A nanobody against a Planctomycetota nucleotidyltransferase family protein

Target sequence: MVTLNDVRSRRDKILEIAARHGASRVRIFGSVSRGTDTPSSDIDLLVYMAPDRSLLDRIALIRDLEDLLHSSVDVVNERALHPEIRDEVLAEAVEL

Starting nanobody: EVQLVESGGGLVQAGGSLRLSCVASGIGKIRINDAWYRQPPGNERDWVATIIKGYFKAADSVKGRFTVSRDNAKNTLYLQMNSLEPEDTATYYCWDIRFEIWGQGTLVTVSS

Here is the predicted structure of the unmutated complex.
């Protein structure tokens, strides 16, 4: 089981990898942020992808983070969230 | 390659119900298709509902009539549409936020 503390213990490496791929404002959301995670839970990260970055950059980011964390990782671009749900997600997301 | 395929569209009378499905293929372990959008004829694509990581929200125009559910084992997102109205006529698309891709769309026609 990967906990919020487990993810935070790798904060510096996560931020380094994120910056390499043009991602900033890295936050944890979903079941890990709420403390309702299960052994099969993904690690869900919310990021701001620089406008000049592509889907390929996000796929590469996911792969690098999965290699680092040895767990399934989802990366959601904050800008891709519909405005009606974005505020709710941001309110519950926690910084690394 | 990742593909989203919607199905279940068709012609239905006002007041009727329809269930749409969106199946993700080409991605063995990725859980995708997080939202439904629709495009009425001659209009822009509008948001219908999103279900993502324990968050759920629907547009006011469909609240209480449409529900979204997900079967992760089948990589399938469902849209249950009840009390359909002619203004619900549109091509319905599913959306995957992780890959930011659209499905091909399925046409729903609601006749008066």
């Amino acid at each position: 089981m990967v906990t919020l503390n487990d993810v935070r213990s790798r904060r510096d490496k996560i931020l380094e990898i994120a910056a390499r791929h043009g991602a900033s404002r890295v936050r944890i959301f979903g079941s890990v942020s709420r403390g309702t995670d299960t052994p099969s839970s993904d690690i869900d990260l919310l990021v701001y992808m620089a406008p000049d970055r592509s889907l390929l950059d996000r796929i590469a980011l996911i792969r690098d983070l999965e290699d680092l964390l040895h767990s399934s990782v989802d990366v959601v671009n904050e800008r891709a969230l519909h405005p009606e749900i974005r505020d709710e997600v941001l309110a519950e997301a926690v910084e690394l | 390659e990742v593909q989203l395929v919607e199905s279940g569209g068709g012609l239905v009378q006002a007041g009727g119900s329809l269930r749409l499905s969106c199946v993700a293929s080409g991605i063995g372990k990725i859980r995708i298709n997080d939202a439904w959008y629709r495009q009425p004829p001659g209009n822009e694509r509008d948001w219908v509902a999103t279900i993502i990581k324990g968050y759920f929200k629907a547009a006011d125009s469909v609240k209480g009539r449409f529900t979204v559910s997900r079967d992760n084992a089948k990589n399938t997102l469902y849209l249950q549409m009840n009390s359909l109205e002619p203004e619900d006529t549109a091509t319905y698309y599913c959306w995957d936020i992780r890959f930011e891709i659209w499905g091909q769309g399925t046409l729903v026609t609601v006749s008066s």

The site combined charged target residues (R34, D42, D44, R58, D74, E84, E88, E92) with nonpolar ones (F29, L55, I59, I62, V76, A80, L81, I85, V89). The binder's CDR2 lay along the target helix carrying I85, while CDR3 reached from L81 to the helix carrying R58. Numbering is sequential along each chain, without an antibody scheme. All structures and binding outcomes here came from computation, and none was measured.

1. The first design, R98H/E100L, altered two charges in CDR3. R98 had formed a salt bridge with target D74, a backbone hydrogen bond with R58 and a contact with I62; E100 had paired with target R58 and touched A80. It came out behind the starting nanobody in the prediction. H98 merely rested against R58, and L100 found no lasting partner. Losing the charge pairs was the likely cost, and neither swap was kept.

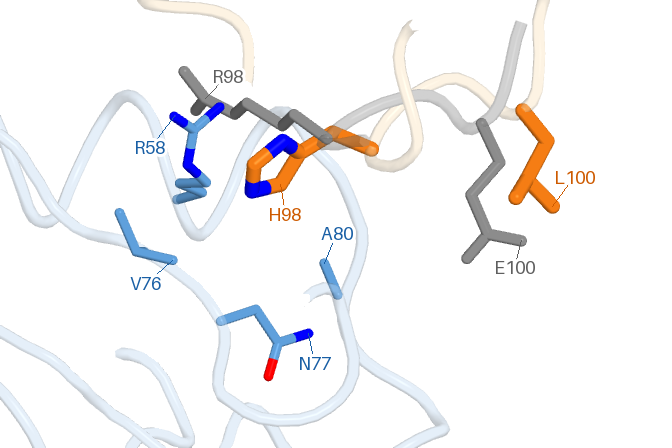
R98H/E100L near target R58, V76, N77 and A80, with the old binder overlaid on the new pose, old side chains gray, new ones orange and target residues blue. Only one of the repeated predictions is pictured each time, with dashes for its possible hydrogen bonds; the text goes by what most predictions agree on, which may be fewer bonds.

2. Y55A/F99W changed two aromatic residues. Y55 had covered target F29, I85, E88 and V89 and hydrogen-bonded to E92, while F99 had lain against target L55 and I59. The prediction put this design about level with the start, which remained the running best. A55 still touched I85 and E88, and W99 touched I59. Unless the swaps offset each other, the tyrosine contributed less than its broad footprint suggested.

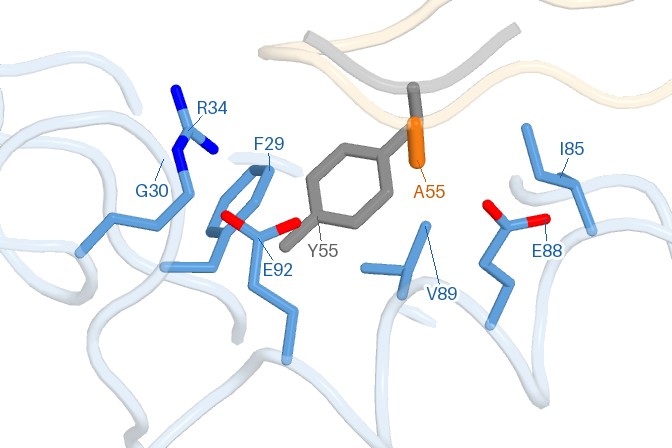
Y55A beside target F29, I85, E88, V89 and E92.

3. T50I/R98W replaced a CDR2 threonine touching target I85 and the arginine paired with target D74. In the prediction it came out behind and was dropped. I50 spread onto target H82 and E84, and W98 kept the backbone bond to R58 while leaning on D74 and V76. The added nonpolar contact apparently could not make up for the missing salt bridge.

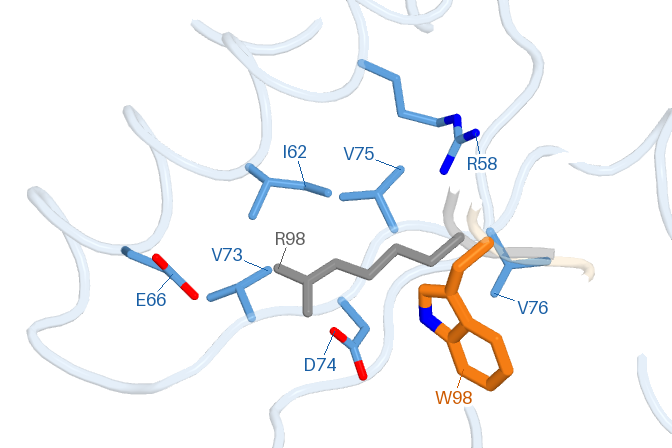
R98W among target R58, I62, D74 and V76.

4. I52L/F99Y involved a CDR2 isoleucine that only grazed target V76 and I85, and the phenylalanine on target L55 and I59. The predicted standing hardly moved, so the start was retained. L52 just brushed target L81, and Y99 held the same partners as phenylalanine, consistent with two conservative changes.

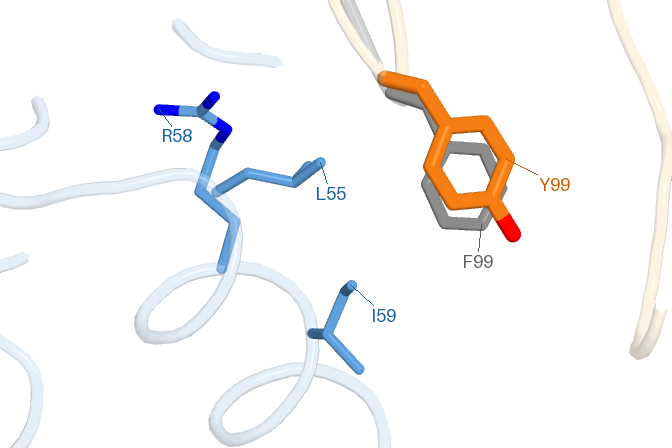
F99Y beside target L55, R58 and I59.

5. R31T/K57N removed two positive charges. R31, in CDR1, had paired with target D42; K57, in CDR2, had touched target E84 and I85 and hydrogen-bonded to the E84 backbone. The design finished roughly even with the start in the prediction and was not adopted. T31 lost touch with the target, while N57 preserved the backbone bond. The D42 salt bridge seemed dispensable, perhaps because water competes well for exposed charges.

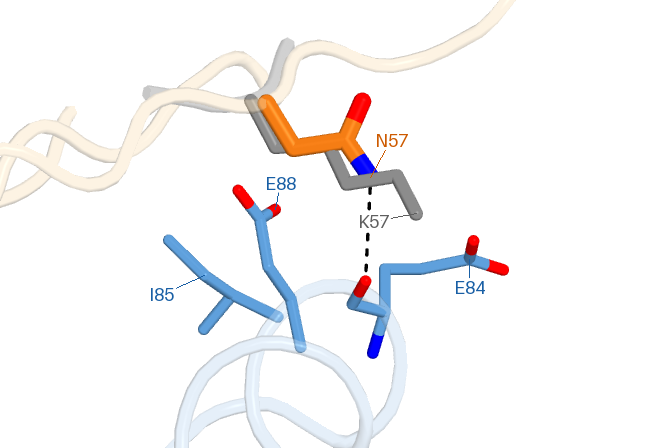
K57N beside target E84, I85 and E88.

6. Y55K/I97E put charges in place of the tyrosine spanning target F29 to E92 and a CDR3 isoleucine nestled against target V76, A80 and L81. It came out far behind in the prediction and was discarded. No reliable binding arrangement emerged, so new contacts could not be read. Since position 55 had tolerated alanine, a carboxylate on the nonpolar patch was the likelier problem, though the lysine could not be cleared.

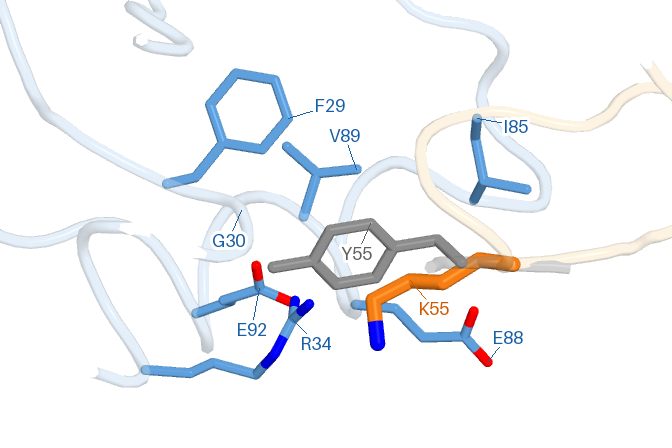
Y55K with target F29, R34, E88 and E92.

7. I52L/W95F changed two residues at the margin of contact: I52 had skimmed target V76 and I85, and W95, in CDR3, had skimmed target A80. This design came out ahead in the prediction and became the running best. L52 settled against target F29 and L81, and F95 against A80. Binder N33 gained a hydrogen bond to target D74, K57 a salt bridge to E88 and E100 a contact with N77, although I97 left V76 and A80. Because leucine had done little in design 4, the smaller ring may have let the surfaces seat differently, alone or together with L52.

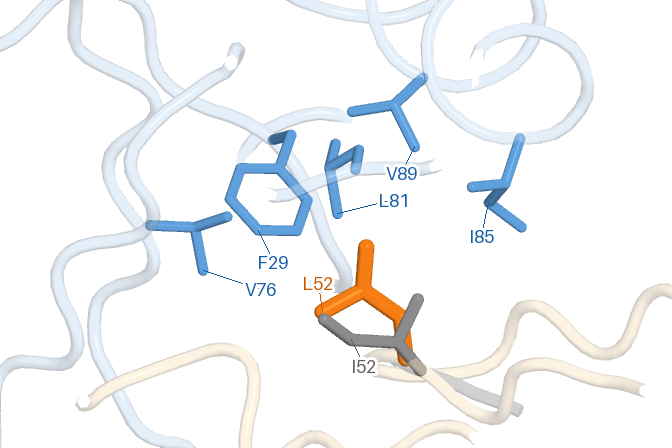
I52L among target F29, V76, L81 and I85.

8. N33W/L52M replaced the CDR1 asparagine bonded to target D74 and the leucine on target F29 and L81. The prediction showed little difference, and design 7 stayed the running best. W33 took up target F29 and V76, while M52 shifted to I85. New nonpolar contact may have roughly balanced the hydrogen bonds lost at binder positions 33 and 55, the latter switching from target E92 to E88.

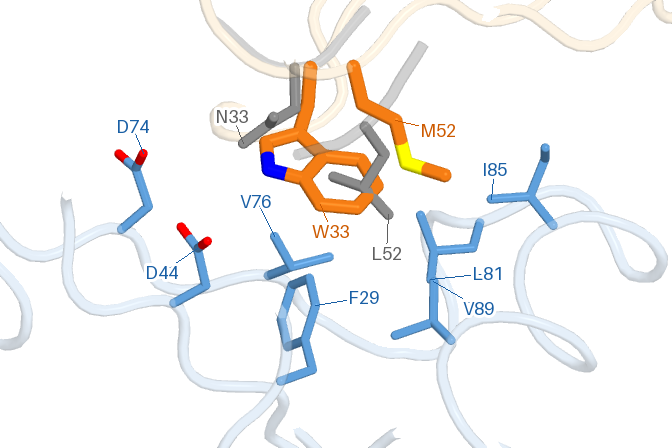
N33W/L52M near target F29, D74, V76, L81 and I85.

9. F99Y/E100A altered the ring on target L55 and I59 and the glutamate that paired with target R58, hydrogen-bonded to N77 and touched A80. It fell behind the running best in the prediction and was set aside. A100 made no persistent contact, Y99 only brushed L55, and binder F95 lost A80. As Y99 had been tolerated in design 4, removing the glutamate was the more probable cause.

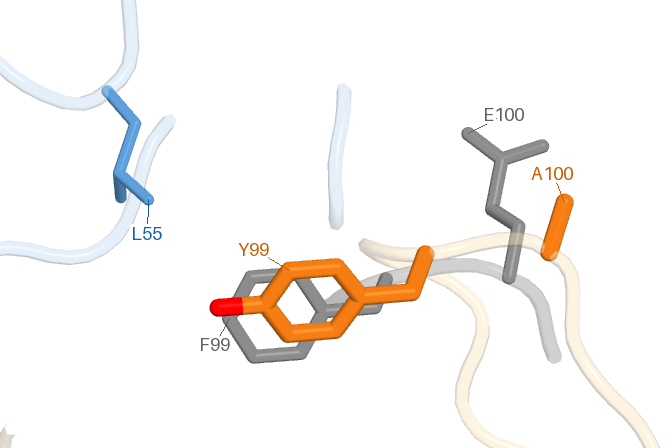
F99Y/E100A near target L55, with the old binder overlaid on the new pose.

10. L52H/K57A exchanged the leucine on target F29 and L81 and the lysine that touched target E84 and paired with E88. The prediction placed it behind design 7, which stood. H52 retained only F29, A57 scarcely reached E84, and binder N33 lost its bond to target D74. A polar ring on a greasy patch and a missing charge pair could each have contributed.

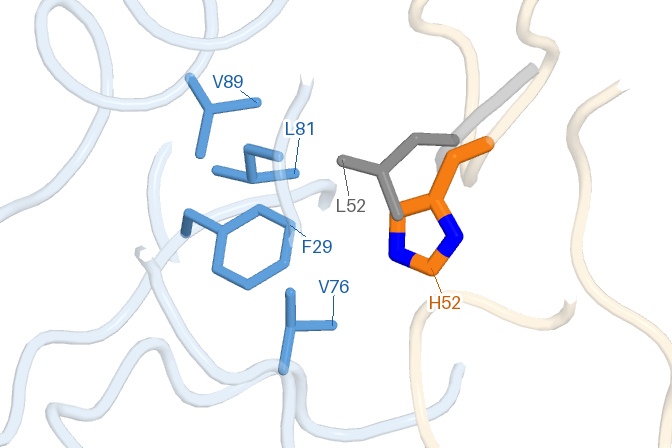
L52H among target F29, V76, L81 and V89.

11. L52M/K57R addressed the same leucine, against target F29 and L81, and the same lysine, by target E84 and E88. It came out ahead in the prediction, and both swaps entered the running best. M52 held F29 and L81, while R57 kept the E88 salt bridge and lay against I85. Binder framework residue W47 also moved from target E84 to I85. Arginine's broad, flat end plausibly suited a nonpolar residue flanked by acids, though methionine's share was not isolated.

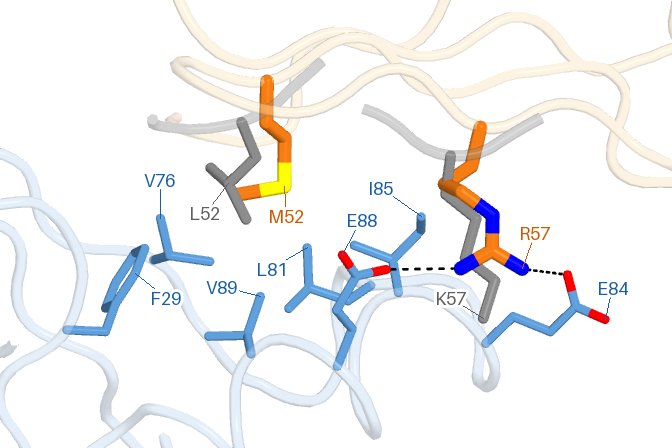
L52M/K57R with target F29, L81, E84, I85 and E88.

12. T50A/R57K changed two residues touching target I85, the arginine also pairing with target E88. In the prediction this design came out far behind design 11 and was not kept. A50 lost contact, K57 turned to target E84, and binder W47 left I85 as well. Lysine had served in earlier designs, so the size of the drop suggested that uncovering I85 from several sides mattered beyond the lost salt bridge.

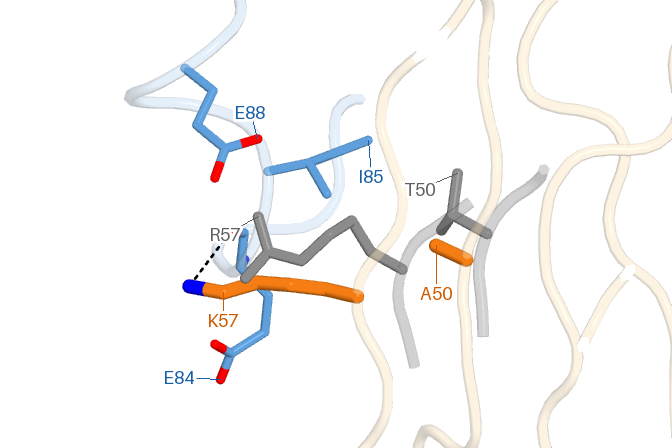
T50A/R57K beside target E84, I85 and E88.

13. K53V/R98Y replaced the CDR2 lysine paired with target D42 and D44 and the arginine paired with target D74. A large predicted drop left it well behind, and design 11 was retained. V53 hardly reached D44; Y98 kept target R58 and I62 but had no charge to offer D74. Binder K29 also lost its salt bridge to target E66. Leaving the cluster of aspartates without these positive partners probably accounted for much of the loss.

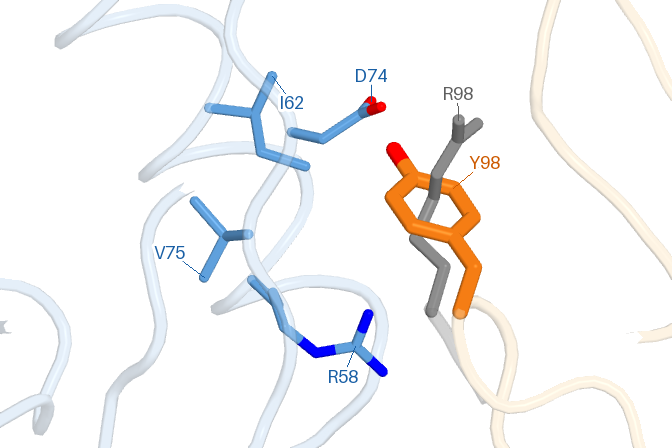
R98Y among target R58, I62, D74 and V75.

14. G54D/Y55R introduced adjacent opposite charges in CDR2. G54 had made no regular contact, and Y55 by then touched target V89 and hydrogen-bonded to E92. The design came out ahead in the prediction and took over as the running best. D54 paired with target R34, and R55 with E88 and E92. Each also sat near a like charge, D54 by E92 and R55 by R34, but the attractions evidently prevailed. Neither swap was tried alone.

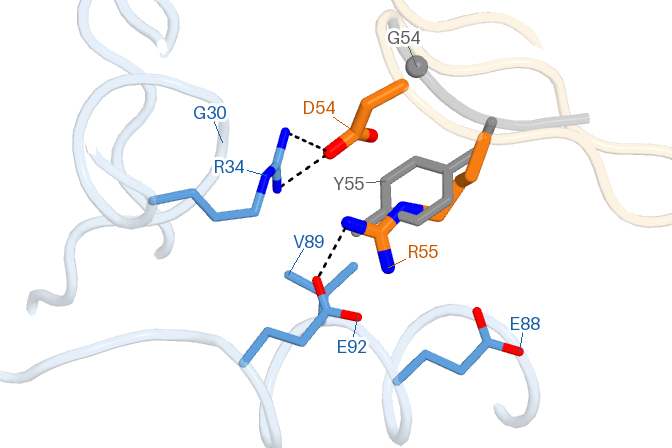
G54D/Y55R with target R34, E88, V89 and E92.

15. R57I/R98K replaced two arginines. R57 had lain on target I85 and paired with E88; R98 had engaged target R58, I62 and D74. The prediction left it far behind design 14, which held its place. I57 still touched I85 and E88 but without a salt bridge, and K98 kept only the backbone bond to R58. Binder K29 again lost target E66. Positive charge alone seemed insufficient at position 98, perhaps because lysine lacks arginine's reach and forked end, although I57 may have shared the blame.

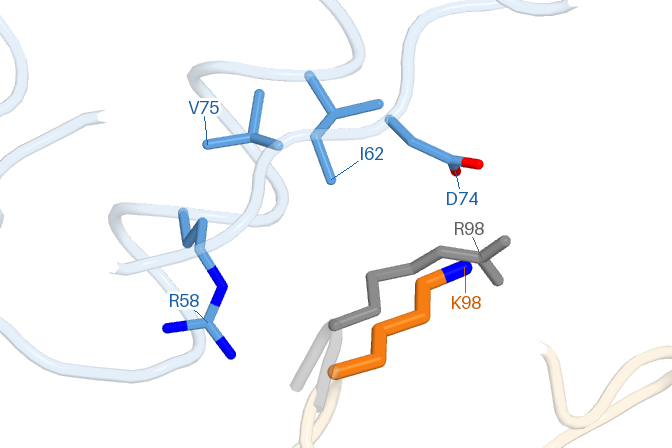
R98K among target R58, I62, D74 and V75.

16. K29V/F95W replaced the CDR1 lysine that paired with target E66 and hydrogen-bonded to S72, and restored tryptophan where F95 touched target A80. It came out far behind in the prediction, and neither swap was carried forward. V29 had no stable partner, and W95 again only skimmed A80. Both lost polar contacts and a poorer ring fit could have contributed.

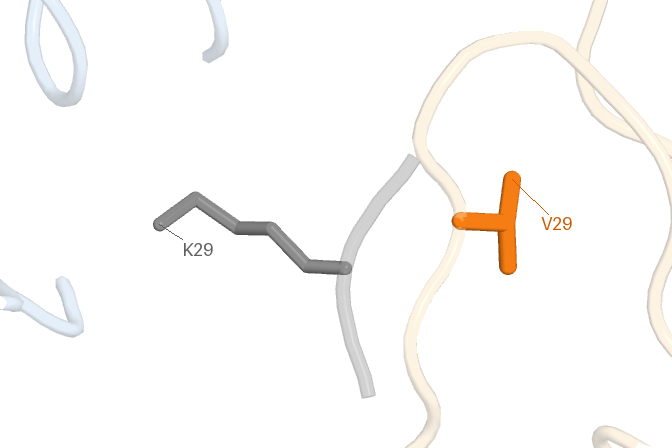
K29V, with the old binder overlaid on the new pose and no target residue near enough to draw.

The best overall was design 14, carrying I52M/G54D/Y55R/K57R/W95F. It came out far ahead of the start in the prediction, with a confidently modelled interface.

Final nanobody: EVQLVESGGGLVQAGGSLRLSCVASGIGKIRINDAWYRQPPGNERDWVATIMKDRFRAADSVKGRFTVSRDNAKNTLYLQMNSLEPEDTATYYCFDIRFEIWGQGTLVTVSS

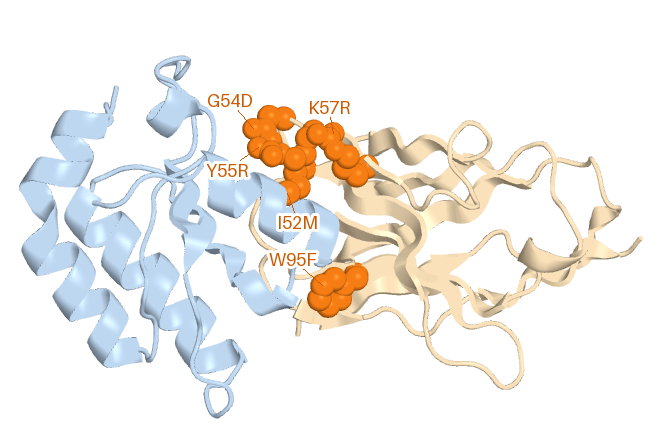
The final complex, with the target pale blue, the binder pale orange and side chains differing from the start as orange spheres.

For this target, the predictions favored well-fitted nonpolar contacts surrounded by matched charges, with the caveat that every swap was judged in a pair. In CDR3, they favored arginine at 98 for target D74 and glutamate at 100 for target R58 and N77; every design replacing either fell behind. Binder K29 faced target E66, and K53 faced D44. Aspartate at 54 with arginines at 55 and 57 complemented target R34, E88 and E92.

The nonpolar contacts favored methionine or leucine at 52 for target F29 and L81, phenylalanine at 95 for A80, isoleucine at 97 for L81, and an aromatic ring at 99 for target L55 and I59. Binder W47, T50 and R57 together covered target I85. The predictions argued against stripping that cover, placing charged or polar groups at 97 or 52, and trading the salt bridges at 29, 53, 98 or 100 for uncharged side chains.